The binder, a nanobody, covers a mostly helical surface on an orphan protein from Pseudoalteromonas tunicata. That surface runs from a histidine patch, past a glutamate, to a hydrophobic stretch of phenylalanine, isoleucine and tyrosine, with the target's N-terminus alongside.

Target sequence: MSQAEQKLSEITQDKSCDASYQCRVLAIGEKACGGASEYLIFSSKNTSTEHAEHLASEITSFEQIYNKQNQALATCQHLLPPQTLCINSSCQEYKLIKP

Starting nanobody: EVQLQASGGGFVQPGGSLRLSCAASGSTSSINVVGWFRQAPGKEREFVSAIGVRLTTRSYYADSVKGRFTISRDNSKNTVYLQMNSLRAEDTATYYCAPISPNSNGWDYDYWGQGTQVTVSS

This is the structural model for those sequences.
């Protein structure tokens, strides 16, 4: 885990929120075929959005460099960004549950 | 707007050393990663090394330079350095530094400066 990944995890642990506009989705990394490697839900209530975005940008930049340098190949299953809402004062993923 | 200026090139014998500098000026608040690239005559542009310059210190090296080159930064001077040791003829190229971001990965020709020439010859 890089320093940027560790810092990003630390500053985004606090999911508390007052309203859903504080709940944000952050794209992190880049798969070899394109598209984010993962998505992270965070709350902007007590976390700087700019700080989180800069850390994600660093992670993504280095993954792009790695993919180009190693001519990495991958099957392209693109992750879809999750939806997020403030539920019980915490930013949570909202998803359709299918039986 | 940010501007990056590479300097410190020169002529050196095989096995010699040089240190390149990449000085940043202007609006540097949006730069998270700086990369070094090089291009020799008749060859495609080649990635050399990159370093994180804002929130963390992370570095990456192309296999061809790993163990011989060291990238570093001095944030008080907004400058990135590339220490090049054990230089070889194949390191001869014009060296450029550029910001790297998800929207621009340093291969964008419009943002490269004049670069600095490194010539390694016996």
């Amino acid at each position: 885990m890089s320093q940027a990944e560790q810092k990003l995890s630390e500053i985004t642990q606090d999911k508390s929120c007052d309203a859903s506009y504080q709940c944000r989705v952050l794209a992190i990394g880049e798969k070899a075929c394109g598209g984010a490697s993962e998505y992270l839900i965070f709350s902007s209530k007590n976390t700087s959005t700019e700080h989180a975005e800069h850390l994600a940008s660093e992670i993504t930049s280095f993954e792009q460099i790695y993919n180009k340098q190693n001519q990495a190949l991958a099957t392209c299953q693109h992750l879809l960004p999750p939806q997020t809402l403030c539920i019980n004062s915490s930013c949570q993923e909202y998803k359709l549950i299918k039986p | 707007e940010v501007q990056l200026q590479a300097s410190g090139g020169g002529f050196v014998q095989p096995g010699g050393s040089l240190r390149l500098s990449c000085a940043a000026s202007g609006s540097t608040s949006s730069i998270n990663v700086v990369g070094w690239f090089r291009q020799a005559p008749g060859k495609e542009r080649e990635f050399v090394s990159a370093i994180g310059v804002r929130l963390t210190t992370r570095s990456y090296y192309a296999d061809s330079v790993k163990g011989r080159f060291t990238i570093s930064r001095d944030n008080s001077k907004n400058t990135v350095y590339l220490q090049m040791n054990s230089l070889r003829a194949e390191d001869t190229a014009t060296y450029y530094c550029a910001p790297i971001s998800p929207n621009s990965n340093g291969w964008d020709y419009d943002y490269w400066g004049q670069g600095t020439q490194v010539t390694v010859s016996s």

All structures and binding outcomes here are computed predictions, not measurements. Numbering is sequential along each chain, not by an antibody scheme. Each trial starts from the baseline, the best design so far.

## Trial 1: N32Y and G52D

Introducing N32Y and G52D sharply decreases predicted affinity. In the baseline, N32 in CDR1 hydrogen-bonds to target H54 and S57, while G52 in CDR2 grazes target F62. The variant cannot be placed reliably on the target. Either larger side chain could be responsible, and neither is kept.

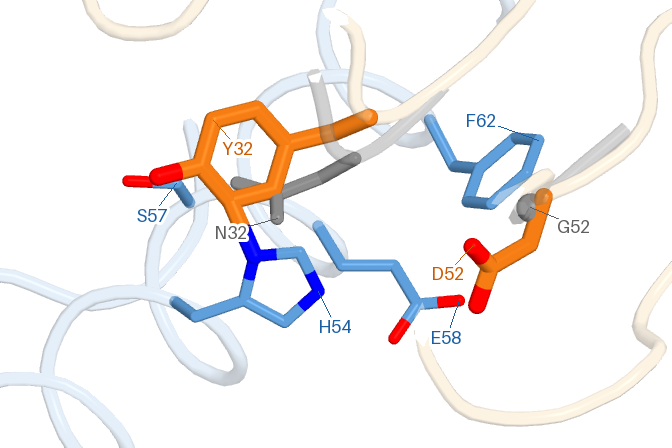
N32Y and G52D, with old side chains in gray, new ones in orange, and target H54, S57, E58 and F62 in blue. Only one of the repeated predictions is pictured each time, with dashes for its possible hydrogen bonds; the description keeps to bonds found in a majority of the models.

## Trial 2: P102I

The P102I variant is expected to be much less able to bind. P102 in CDR3 rests against target S57 and T60, and its backbone hydrogen-bonds to target Q64. Isoleucine gives no dependable binding mode, perhaps because the loop needs proline's compact, rigid ring. Proline stays.

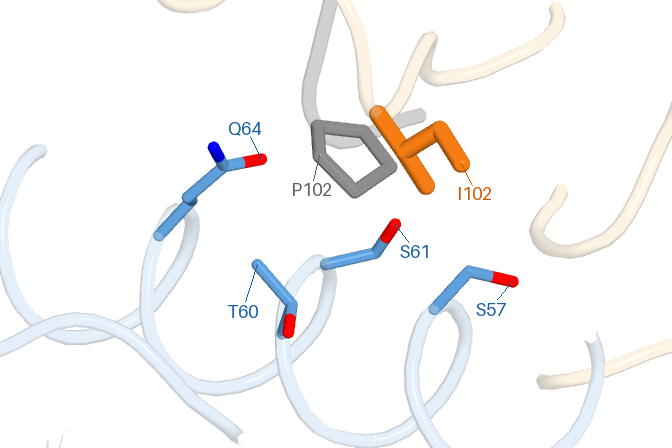
P102I with target S57, T60, S61 and Q64.

## Trial 3: N105D

Predicted affinity after N105D: about the same. N105 in CDR3 only brushes target K68, and the aspartate makes no lasting contact despite its complementary charge. A backbone hydrogen bond from binder T57 to target Q3 also disappears at no apparent cost. The baseline stands.

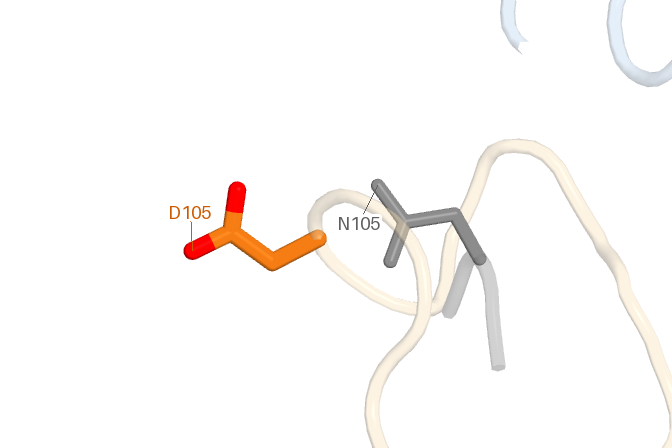
N105D, with the old binder laid onto the new pose and no target residue close enough to draw.

## Trial 4: S29T

Introducing S29T leaves predicted affinity essentially unchanged. Serine and threonine both just reach target H54 from CDR1, so the added methyl seems to have little to do. Binder R54 gains a hydrogen bond to that histidine without evident benefit, and the replacement is not kept.

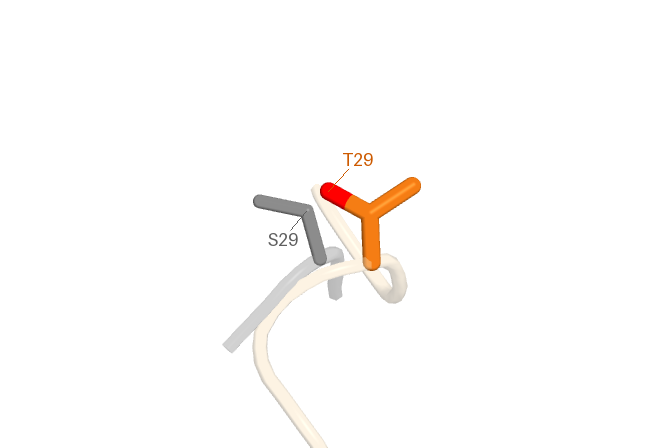
S29T, with no target residue close enough to draw.

## Trial 5: P102L

The P102L variant is predicted to bind far more weakly. Proline's fit against target S57 and T60 again gives way to an uncertain placement. Leucine branches farther from the backbone than isoleucine, so beta-branching alone is unlikely to be the problem. The baseline keeps proline.

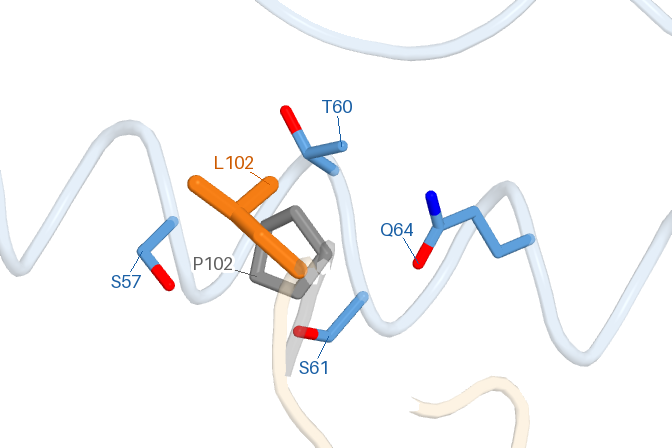
P102L with target S57, T60, S61 and Q64.

## Trial 6: L55G and R58E

Modelled affinity after L55G and R58E in CDR2: roughly unchanged. Binder L55 lies against target H51, H54 and L55, whereas glycine only skims target L55 and E58. Binder R58 contacts target S2 and F62. Its glutamate replacement keeps the F62 contact and hydrogen-bonds to the target Q3 backbone, but sits near the like charge of target E58.

Binder N32 also loses its packing against target H54 and its bond to S57. Gains and losses may cancel, and neither replacement is carried forward.

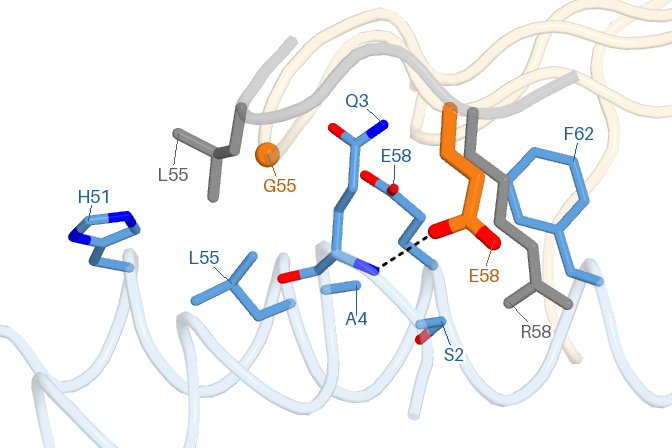
L55G and R58E with target S2, Q3, A4, H51, L55, E58 and F62.

## Trial 7: R58K and P102M

Introducing R58K and P102M greatly decreases predicted affinity. Lysine preserves the positive charge beside target F62, while methionine swaps the ring beside target S57 and T60 for a flexible chain. No reliable complex emerges. Earlier trials make P102M the likelier cause, but the effects cannot be separated, and both are dropped.

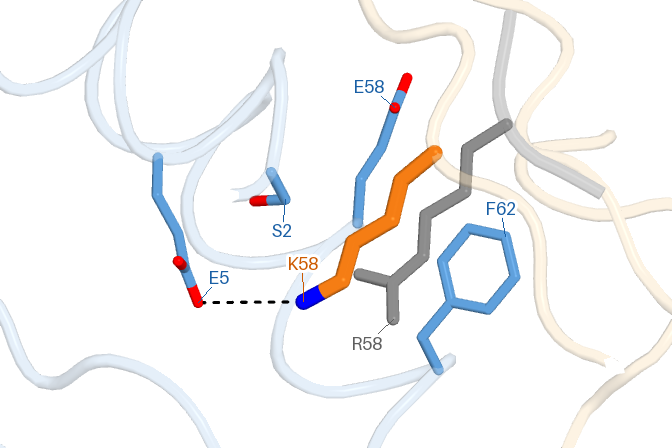
R58K with target S2, E5, E58 and F62.

## Trial 8: V33I

The V33I variant is expected to bind much less well. V33 in CDR1 nestles against target E58, S61 and F62. Isoleucine adds just one carbon, yet the binding mode becomes uncertain, which suggests a site with no room to spare. Valine stays.

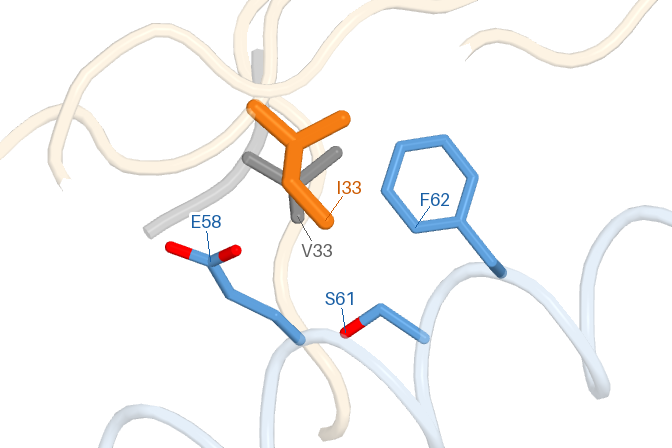
V33I with target E58, S61 and F62.

## Trial 9: S29G

Predicted affinity after S29G: little changed. Glycine, like serine, makes only glancing contact with target H54. Binder R54 gains a hydrogen bond to that histidine, while binder V33 loses contact with target S61. The side chain at 29 appears to matter little, and the baseline stands.

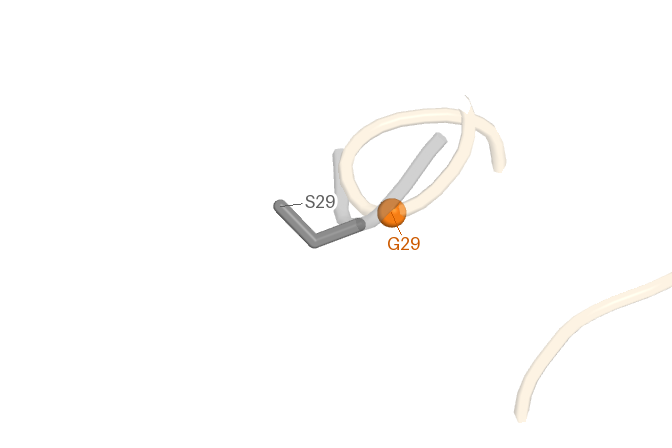
S29G, with no target residue near enough to show.

## Trial 10: L55D

Introducing L55D increases predicted affinity, and the variant becomes the baseline. The aspartate still touches target L55, but gives up leucine's packing against target H51 and H54 and sits near negatively charged target E58. Those contacts alone do not explain the gain.

The neighbours may. Binder T56 adds a backbone hydrogen bond to target E58, and binder N32 shifts its bond with target H54 to that residue's backbone. Binder R54 also bonds to H54, though it does so in neutral trials too. Meanwhile, binder V33 loses contact with target S61, and binder T57 its bond to target Q3. The loops plausibly settle into a better overall fit.

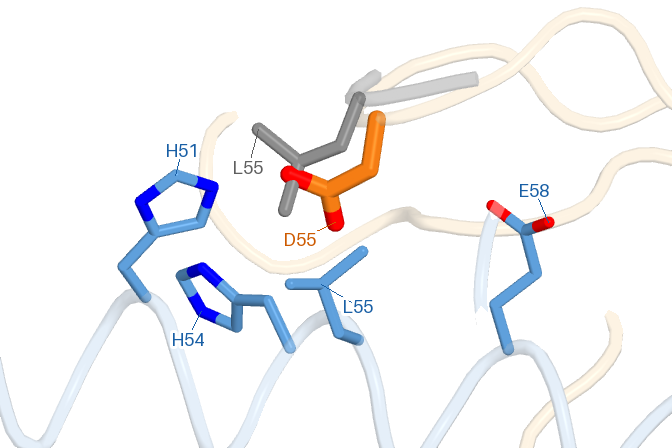
L55D with target H51, H54, L55 and E58.

## Trial 11: R58W

The R58W variant is predicted to bind far less well than the new baseline. R58 leans on target F62, which could in principle suit an aromatic partner, but tryptophan yields no trustworthy placement. Its broad, rigid ring may not fit where a flexible chain does. Arginine stays.

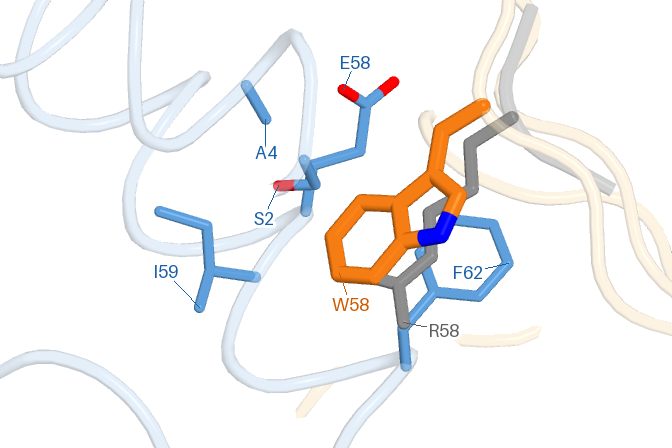
R58W with target S2, A4, E58, I59 and F62.

## Trial 12: P102S

Computed affinity after P102S: reduced, though less drastically than with the larger replacements here. Serine keeps proline's contact with target T60, hydrogen-bonds to target S57 and makes a backbone bond to target S61. These bonds apparently do not make up for the ring's shape and stiffness, so proline is retained.

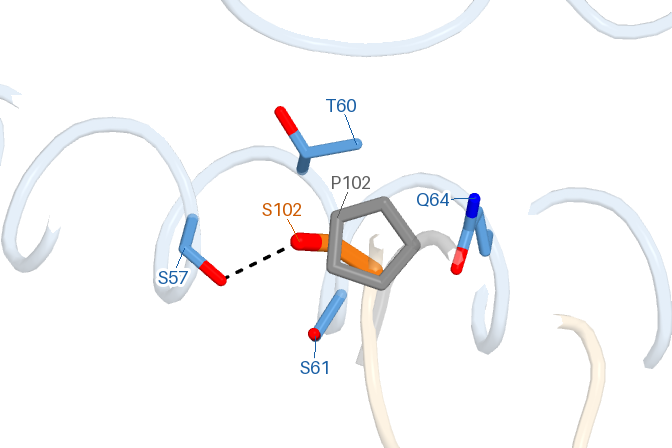
P102S with target S57, T60, S61 and Q64.

## Trial 13: G52I

Introducing G52I sharply lowers predicted affinity. Glycine only brushes target F62, but with isoleucine the binder finds no convincing position. A side chain here may crowd the interface or distort CDR2, so sparse contact need not mean spare room. Glycine stays.

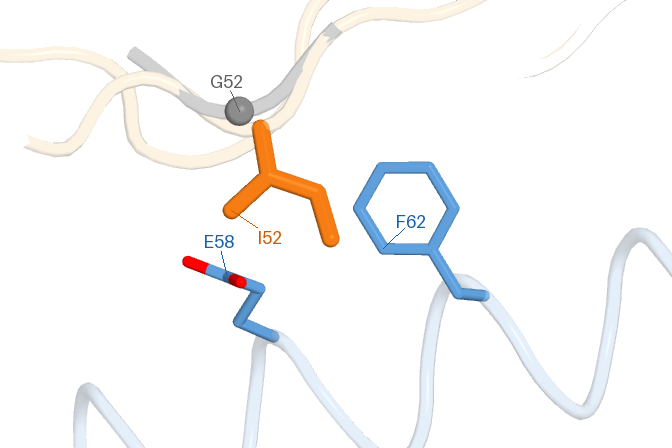
G52I laid onto the earlier design's pose, with target E58 and F62.

## Trial 14: D55S and R58K

The variant with D55S and R58K is expected to be less able to bind. Serine keeps contact with target L55, removes the like charge near target E58 and makes a backbone hydrogen bond to target K7. Lysine, like arginine, rests on target F62. However, binder N32 loses its bond to the target H54 backbone, which may contribute. Neither replacement can be blamed alone, and neither is kept.

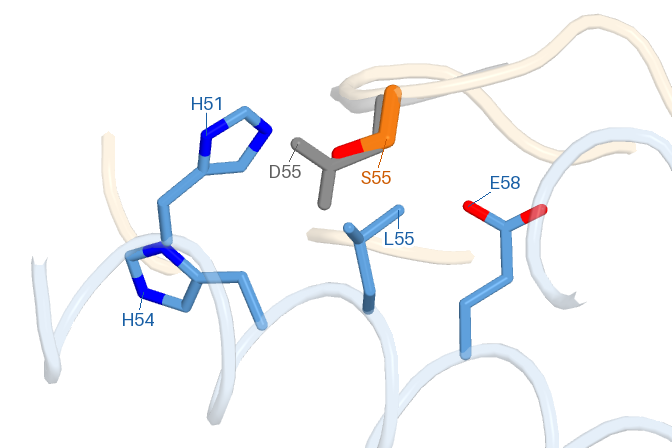
D55S with target H51, H54, L55 and E58.

## Trial 15: G52Y and T56D

Predicted affinity after G52Y and T56D: greatly reduced. Baseline T56 sits against target Q3, A4 and E58, hydrogen-bonding to E58 through both side chain and backbone. Aspartate could repel that glutamate, and tyrosine could crowd the glycine site beside target F62. With no reliable structure, both remain guesses. The baseline stands.

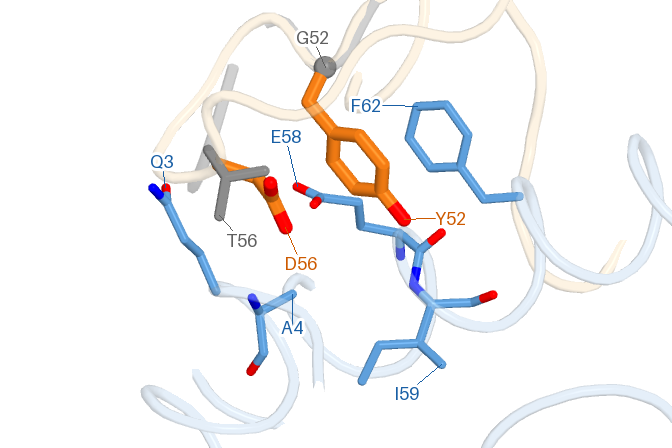
G52Y and T56D laid onto the earlier design's pose, with target Q3, A4, E58, I59 and F62.

## Trial 16: N32D and T57D

Introducing N32D and T57D increases predicted affinity, and both join the baseline. N32 hydrogen-bonds to target S57 and the H54 backbone. The similarly sized D32 keeps the S57 bond, and both bonds to and packs against the H54 side chain. Binder D55 also gains a hydrogen bond to target H51.

Carboxylates are good acceptors for histidine, which offers a plausible explanation. Binder position 57 has no persistent target contact before or after, but could act indirectly, so the credit belongs to the pair.

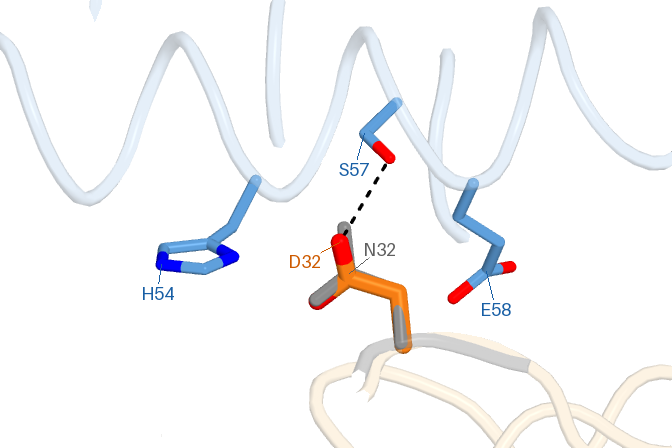
N32D with target H54, S57 and E58.

## Trial 17: R58F

The R58F variant is predicted to bind much more weakly. Phenylalanine keeps arginine's contact with target F62 and also reaches target M1. But binder T56 loses its backbone bond to target E58, and binder D55 no longer sits close to that glutamate. The ring may be nudging CDR2 out of place. Arginine is retained.

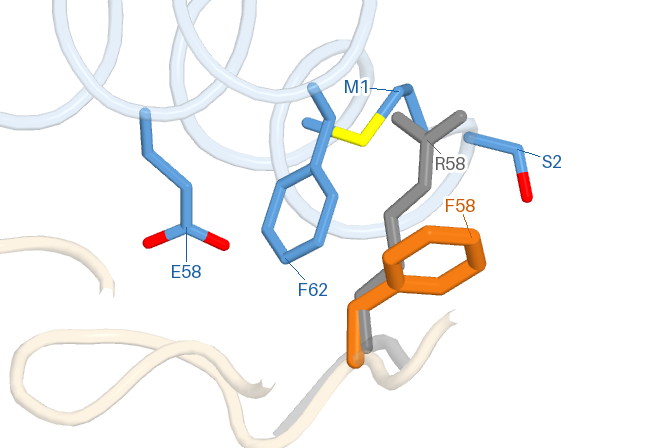
R58F with target M1, S2, E58 and F62.

## Trial 18: N105D

Predicted affinity after N105D on this baseline: about the same. Asparagine only grazes target K68, and this time aspartate forms a salt bridge with it. The attraction may be offset by the cost of stripping water from the charges. The replacement is not kept.

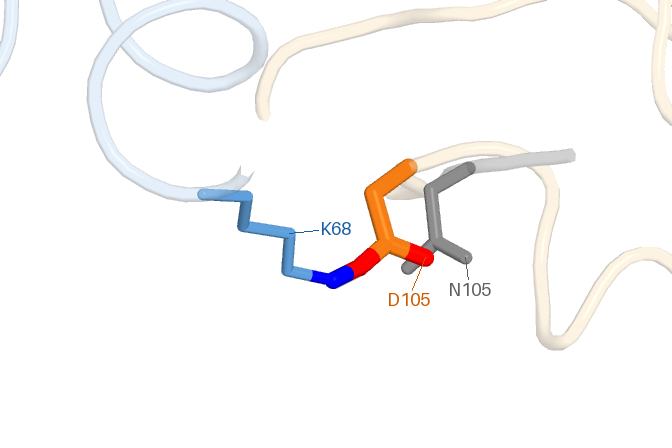
N105D with target K68.

## The resulting design

The best design carries N32D, L55D and T57D, and is predicted to bind far better than the start, with a confidently modelled interface.

Its sequence: EVQLQASGGGFVQPGGSLRLSCAASGSTSSIDVVGWFRQAPGKEREFVSAIGVRDTDRSYYADSVKGRFTISRDNSKNTVYLQMNSLRAEDTATYYCAPISPNSNGWDYDYWGQGTQVTVSS

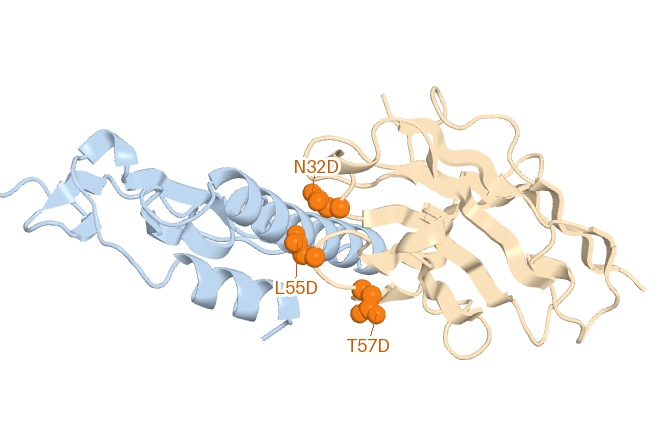
The final complex, with the target in pale blue, the binder in pale orange, and the N32D, L55D and T57D side chains as orange spheres.

## What this target wants

At the target's H51 and H54 patch, the predictions favor short hydrogen-bond acceptors: aspartate at binder positions 55 and 32, the latter tested only alongside T57D. Binder T56 supplies hydrogen bonds to target E58.

Along the middle of the helix, they favor compact binder residues: valine at 33, glycine at 52 and proline at 102. Beside target F62, binder position 58 does well with flexible arginine, though the charge may be dispensable, since glutamate is tolerated together with L55G. Binder F47, Y60, I100 and W107 cover the target stretch from F62 to N70 with large aromatic or aliphatic side chains, but no trial tests them.

The predictions argue against added bulk at binder positions 33, 52 and 102, and against aromatics at 58. They show little to gain from the replacements tried at 29 and 105, even when a new hydrogen bond or salt bridge appears.